# Mutating a nanobody against a DUF4916 protein

The target was the DUF4916 domain-containing protein from Aeromicrobium piscarium.

Target sequence: MSPSSSPKWASETVTLLSAADWRWAQDHLPILCVDVLPIATIDGQRHIGLIEREHPEGTMVWCHLGGRVWRGETIAEAIRRHLNETLSGAEVHVPDEPQPQLVMQWFPERRDGLTHSGVDPRKHAVALCFVLPVAPAACVSDGGEGLKFRWFAAGDEKRVPLWRGTDSMIDALAL

Starting nanobody, numbered sequentially rather than by an antibody scheme: EVQLVESGGGVVQPGGSLRLSCVASRITIRGGIMAWYRQTPGNQRDWLATIFSDDRPSYADSVKGRFTVSRDNAKNTVYLQMNSLRPEDTALYYCRDWDVQYWGQGTLVTVSS

Modelled complex:
Amino acid sequence: MSPSSSPKWASETVTLLSAADWRWAQDHLPILCVDVLPIATIDGQRHIGLIEREHPEGTMVWCHLGGRVWRGETIAEAIRRHLNETLSGAEVHVPDEPQPQLVMQWFPERRDGLTHSGVDPRKHAVALCFVLPVAPAACVSDGGEGLKFRWFAAGDEKRVPLWRGTDSMIDALAL
Amino acid sequence: EVQLVESGGGVVQPGGSLRLSCVASRITIRGGIMAWYRQTPGNQRDWLATIFSDDRPSYADSVKGRFTVSRDNAKNTVYLQMNSLRPEDTALYYCRDWDVQYWGQGTLVTVSS
């Protein structure tokens, strides 16, 4: 293979699954995700960044950032892509080979006996979870999938409806 | 390309019934999470009902007991049976597949005497 011929898995824009293939993948495979909790210090206090999302039952809930890793992406590339899609203009340092602080699983239904798990009616996901410092002034929602981004002073997230499992993630990461 | 086509809307008197259909093409509804929404001019779409991959339904309080969501996998079609219709149910009705990122044209339901 010549140096000018990249492996097919290295091409990012042509590897997106169709909606039908994505449906198949979610129905048959565990899906690798990166999940991200932005943090900042604002007025001397730790804040956690969350996005407001629609749950499939029509309720609005606050959730961590993140999503699937595309075939061919490094973990760092996936983190950067999800941050760019959600936090337009945010200045975030992502190491080239980041290590997760937590691994969580997301199941279509609640799984008893697990403390590092959440519920995602759409899929079984295995998520690498990251806590990343983000400059607070650059973080505004752009109306994408997340609808709205907000900083919560530590503890204030307990006063709003959370995606089931985002609370477990926050607790496990001692935030 | 994937399409979701809503139909079955029309004009009906208060207390009447309609059944809406949403026919999917190029994606199977089997195993999918499907939902119904409605929208009046100038407002956001309101969630009405969801049918999960295991066929468990969930309903907004405003329609619970009056509307029933179901699916027919052989016809690749999702239904919304609407009973005891009220003037406030007048809206453009949309179906949604949770893996599809666009909205169709919808089907108009008008409830008036």

Every structure and outcome here reflects a computed view of the interface, not a measurement.

## Trial 1: I33Q and D97Q

In the starting binder, Ile33 in CDR1 lay against target Pro121 and Arg122, and Asp97 in CDR3 formed a salt bridge with target Arg23. With both changed to glutamine, predicted affinity fell sharply. No reliable binding pose emerged. Losing either the hydrophobic contact or the charge pair could have been responsible.

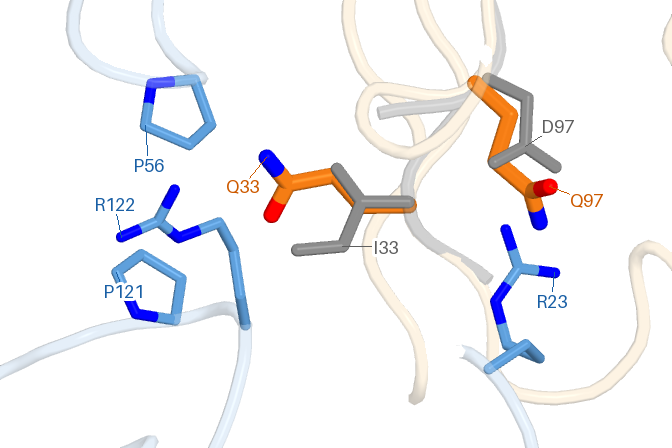
I33Q and D97Q on the earlier pose near target Arg23, Pro121 and Arg122, with old side chains gray, new ones orange and target residues blue. In every panel, a dashed line is a polar contact in that particular model; the text counts only contacts that most of the models share.

## Trial 2: F52Y and R96G

The binder's Phe52 in CDR2 rested on target Glu57 and Pro121, while its Arg96 in CDR3 paired with target Glu54. The mutations brought a large fall in predicted affinity. The variant could not be placed with confidence, perhaps because glycine removed the salt bridge, though the added hydroxyl may also have interfered.

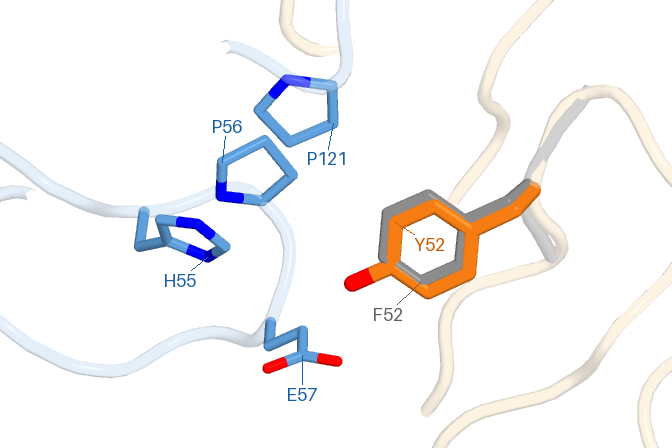
F52Y on the earlier pose, beside target Pro56, Glu57 and Pro121.

## Trial 3: I29F and D54E

Ile29 in CDR1 only grazed target Arg23, and Asp54 in CDR2 sat near the like-charged target Glu109. Predicted affinity rose, and both mutations were carried forward. Phe29 still hardly reached Arg23, and binder Glu54 remained near Glu109. Elsewhere, binder Tyr102 gained contact with target Ala19, while binder Asp99 let go of target Trp22 and Gln26. These contacts do not explain the gain.

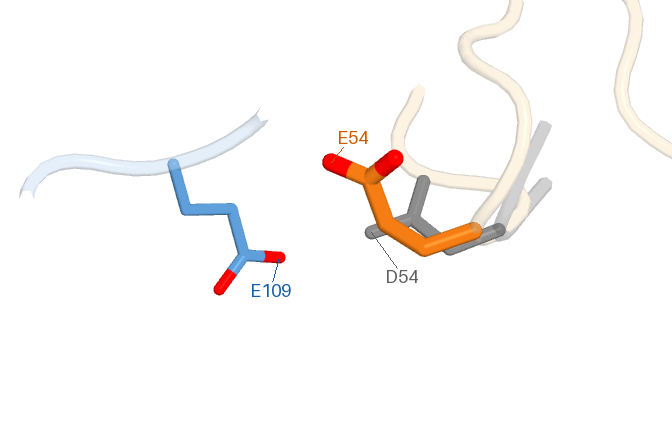
D54E beside target Glu109.

## Trial 4: D97I and W98F

In CDR3, Asp97 paired with target Arg23, and Trp98 spread across target Glu54, His55, Pro56 and Arg122. Predicted affinity fell far below that of the best design so far. The pose became uncertain. Isoleucine cannot form a salt bridge and phenylalanine covers less surface than tryptophan, so either may have weakened the loop's hold.

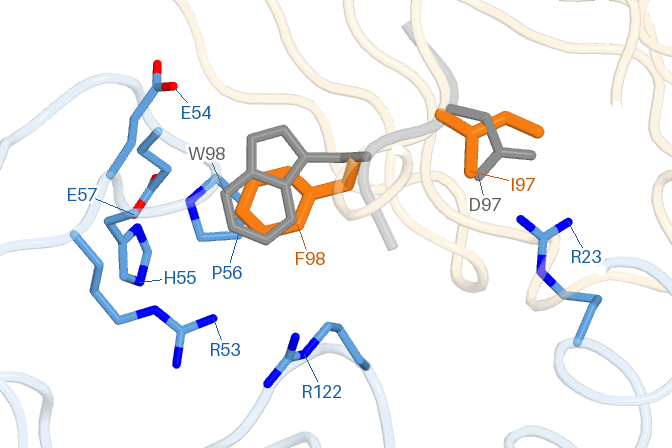
D97I and W98F on the earlier pose, near target Arg23, Glu54, His55, Pro56 and Arg122.

## Trial 5: E54Y and R56P

The binder's Glu54 lay near target Glu109, and its Arg56 made a salt bridge with target Glu57. Replacing both lowered predicted affinity. Tyr54 met target Pro108, but the new proline made no lasting contact, and binder Trp47 lost a hydrogen bond to the backbone of target Pro56. Those losses probably outweighed any relief of charge repulsion.

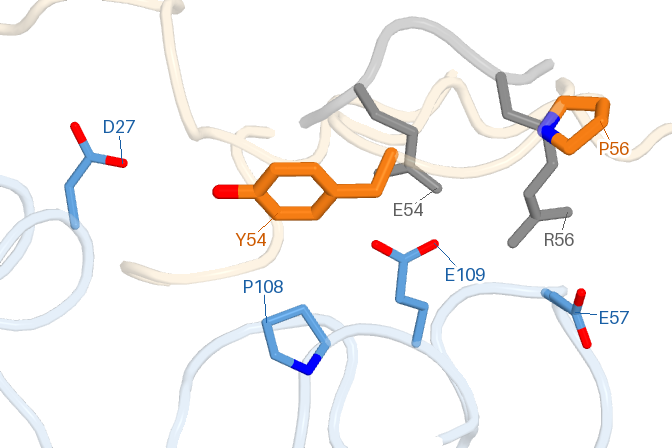
E54Y and R56P with target Glu57, Pro108 and Glu109.

## Trial 6: I27E and G32N

Within CDR1, Ile27 covered Ala19, Ala20 and Arg23 on a target helix, and Gly32 just brushed Arg23. A steep fall in predicted affinity followed, with no dependable pose. A carboxylate is probably a poor partner for two alanines, although replacing the flexible glycine may also have strained the loop.

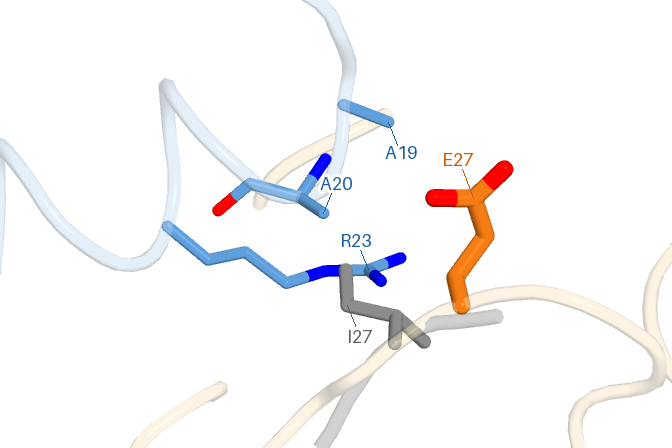
I27E with target Ala19, Ala20 and Arg23.

## Trial 7: G32L and V100L

Binder Gly32 made only glancing contact with target Arg23, as did CDR3's Val100 with target Ala19, Trp22 and Arg23. With leucine at both positions, predicted affinity fell. Leu32 settled against Arg23 and Leu100 against Ala19, but binder Ile27 lost Ala19, and binder Thr28 and Trp47 lost their hydrogen bonds to the target. The extra bulk seems to have displaced existing contacts.

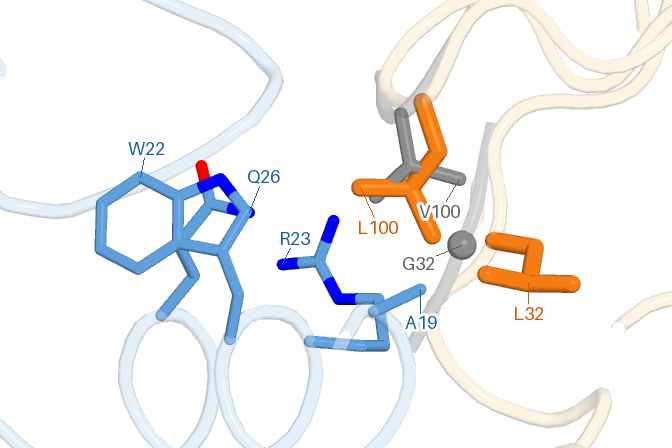
G32L and V100L with target Ala19, Trp22, Arg23 and Gln26.

## Trial 8: W98V and V100L

The binder's Trp98 covered target Glu54 through Pro56 and Arg122, while its Val100 skimmed the target helix. Predicted affinity dropped steeply, and the variant found no convincing pose. Since V100L had accompanied a milder loss in trial 7, removing the broad indole ring was the likelier cause.

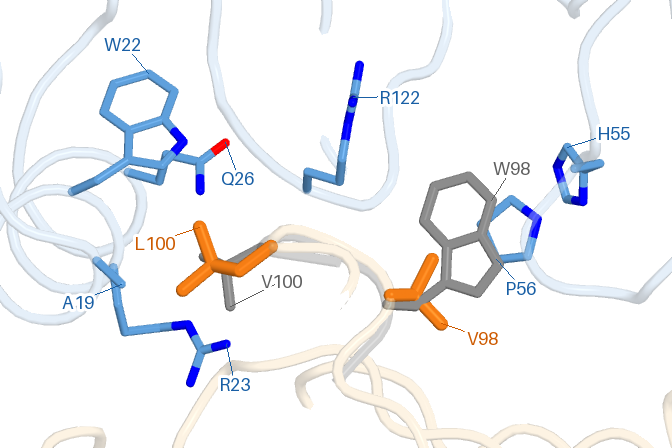
W98V and V100L on the earlier pose, near target Ala19, His55, Pro56 and Arg122.

## Trial 9: T28S and R96F

Binder Thr28 hydrogen-bonded through its backbone to target Arg23, and binder Arg96 paired with target Glu54. Predicted affinity fell for this pair. Ser28 kept the backbone bond, whereas Phe96 found no stable partner, and binder Trp47 again lost its hydrogen bond. The missing salt bridge is the most plausible explanation.

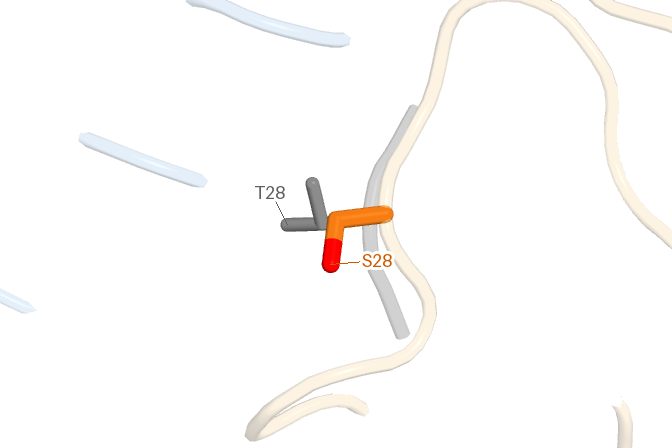
T28S, with no target residue close enough to draw.

## Trial 10: I27Y and S58A

Binder Ile27 lay on target Ala19, Ala20 and Arg23, and Ser58 in CDR2 touched and hydrogen-bonded to target Glu57. The fall in predicted affinity was large. Tyr27 kept both alanines but lost Arg23, and Ala58 scarcely reached Glu57. An ill-fitting ring, the missing serine hydroxyl or both could account for it.

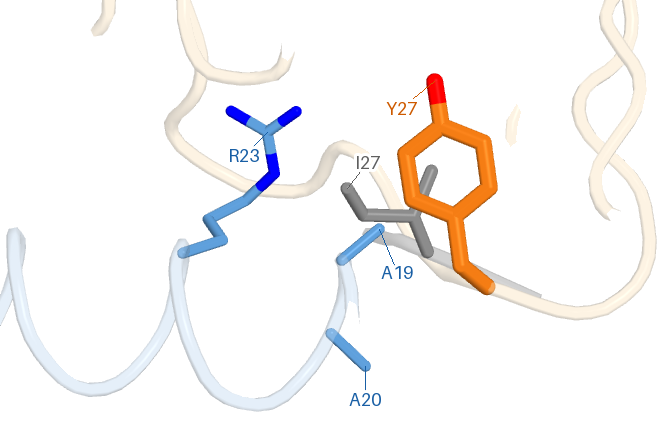
I27Y with target Ala19, Ala20 and Arg23.

## Trial 11: G31Q and I33F

In CDR1, Gly31 lightly touched target Arg23 and Asp27, and Ile33 sat against target Pro121 and Arg122. Enlarging both sent predicted affinity far down and left the pose unresolved. Together with trial 1, this suggests that isoleucine's shape suits position 33, though neither trial isolated it.

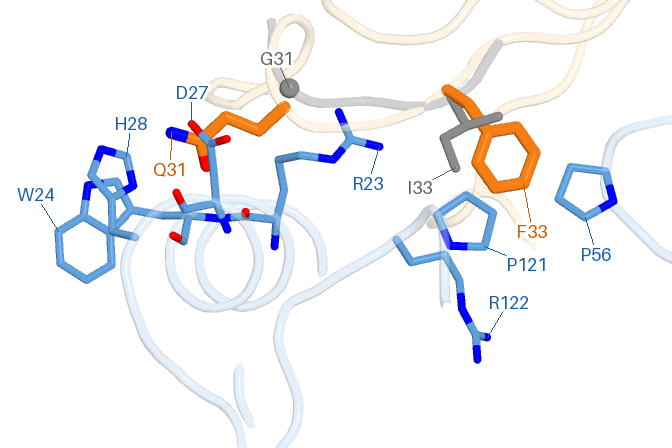
G31Q and I33F on the earlier pose, near target Arg23, Asp27, Pro121 and Arg122.

## Trial 12: P57L and D99N

Pro57 in CDR2 had no persistent target contact, while Asp99 in CDR3 formed a salt bridge with target Arg23 and leaned on target Arg122. Predicted affinity rose, making this the best design so far.

Leu57 also stayed free of steady contact. Asn99 lay against Arg23 and hydrogen-bonded to target Gln26 through both backbone and side chain, and binder Arg30 gained a backbone bond to Arg23. In exchange, the binder lost the Arg56 salt bridge and the Trp47 and Ser58 hydrogen bonds. An amide can both donate and accept hydrogen bonds, which may suit this helix, although removing the proline could also have helped.

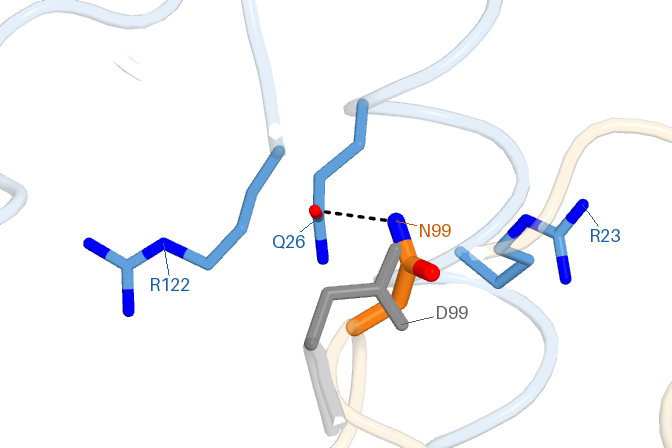
D99N with target Arg23, Gln26 and Arg122.

## Trial 13: S58W and Y102N

Binder Ser58 now only brushed target Glu57, and Tyr102 in CDR3 was at the edge of target Ala19. Predicted affinity fell heavily. No trustworthy pose remained to show why, but tryptophan may have been too bulky beside Glu57.

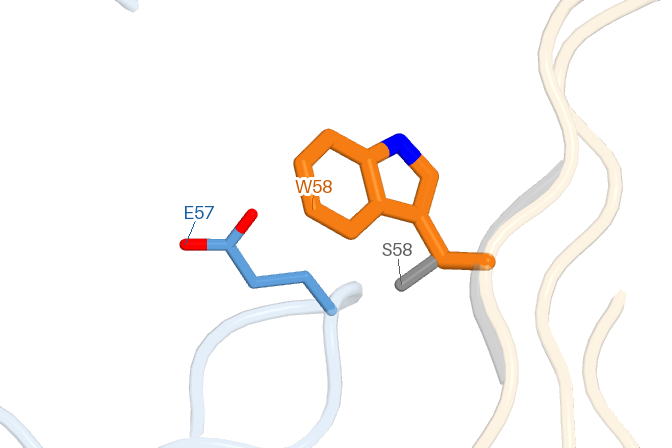
S58W on the earlier pose, beside target Glu57.

## Trial 14: G32W and V100N

The binder's Gly32 grazed target Arg23, and its Val100 now rested on target Ala19. The result was a large drop in predicted affinity. Trp32 reached Arg23 and Asn100 stayed on Ala19, but binder Asn99 lost a hydrogen bond to target Gln26. As in trial 7, bulk at position 32 may have disturbed the fit, and a polar residue probably suited Ala19 less well.

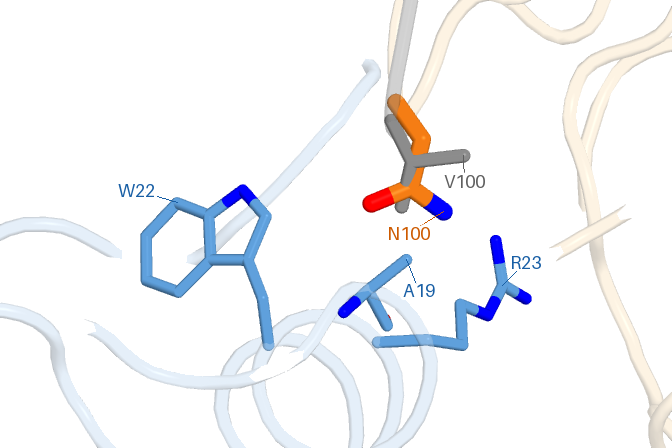
V100N with target Ala19, Trp22 and Arg23.

## Trial 15: Q101D and Y102M

At the end of CDR3, Gln101 and Tyr102 made marginal contact with target Arg122 and Ala19, respectively. Predicted affinity rose, and the pair was kept. Asp101 had no consistent partner and Met102 remained marginal, but binder Arg56 regained its salt bridge with target Glu57. The effect may have been indirect, since the local contacts do not account for it.

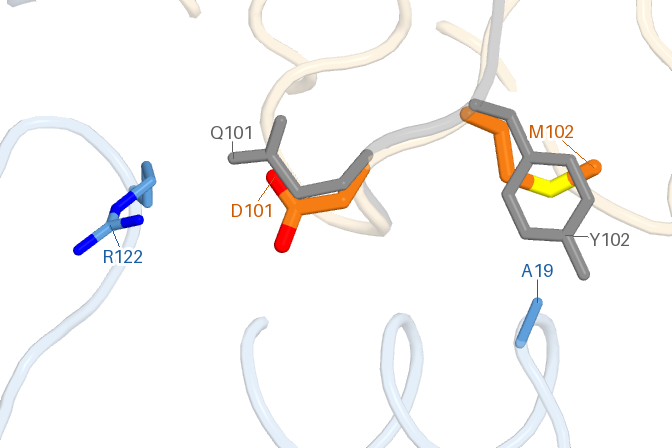
Q101D and Y102M with target Ala19 and Arg122.

## Trial 16: T50I and F52Y

In CDR2, Thr50 touched target Pro56 and hydrogen-bonded to its backbone, while Phe52 lay across target Pro56, Glu57 and Pro121. Predicted affinity fell a long way. Ile50 kept the contact but lost the bond, and Tyr52 kept its neighbors and added a hydrogen bond to Glu57. Losing the threonine hydroxyl may have been costly, but F52Y also accompanied a large fall in trial 2, so either could be responsible.

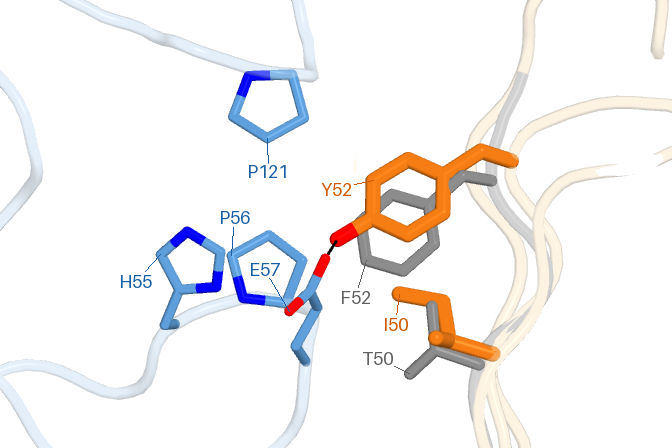
T50I and F52Y with target His55, Pro56, Glu57 and Pro121.

## The best design and what this target wants

The best design came from trial 15 and carried I29F, D54E, P57L, D99N, Q101D and Y102M. Its interface was confidently modelled, and its predicted affinity was far above that of the start.

Final sequence: EVQLVESGGGVVQPGGSLRLSCVASRITFRGGIMAWYRQTPGNQRDWLATIFSEDRLSYADSVKGRFTVSRDNAKNTVYLQMNSLRPEDTALYYCRDWNVDMWGQGTLVTVSS

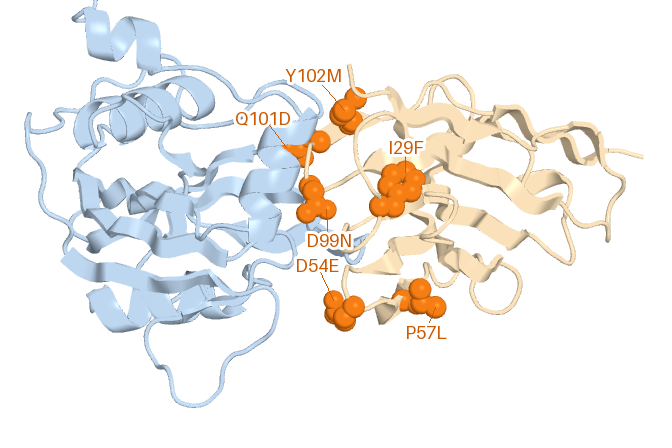
The final complex, with the target pale blue, the binder pale orange and side chains that differ from the start as orange spheres.

Because mutations came in pairs, preferences at single positions are inferences. Along the target's acidic stretch from Glu54 to Gly58, the predictions favor binder arginines at 96 and 56 for salt bridges, hydroxyls at Tyr37 and Thr50 for hydrogen bonds, and aromatic surfaces at Trp47, Phe52 and Trp98. Against target Pro121 and Arg122, they favor binder Ile33.

On the target helix, they favor modest aliphatic binder residues (Val2, Ile27 and Val100) over the Ala19 and Ala20 patch, and a neutral amide at binder position 99 beside target Arg23 and Gln26. They argue against enlarging binder Gly32 or Ser58, shrinking its Trp98, or replacing its Ile27, Ile33, Arg96 or Asp97. New contacts alone were a poor guide, as every predicted gain left the central aromatics and both arginines in place.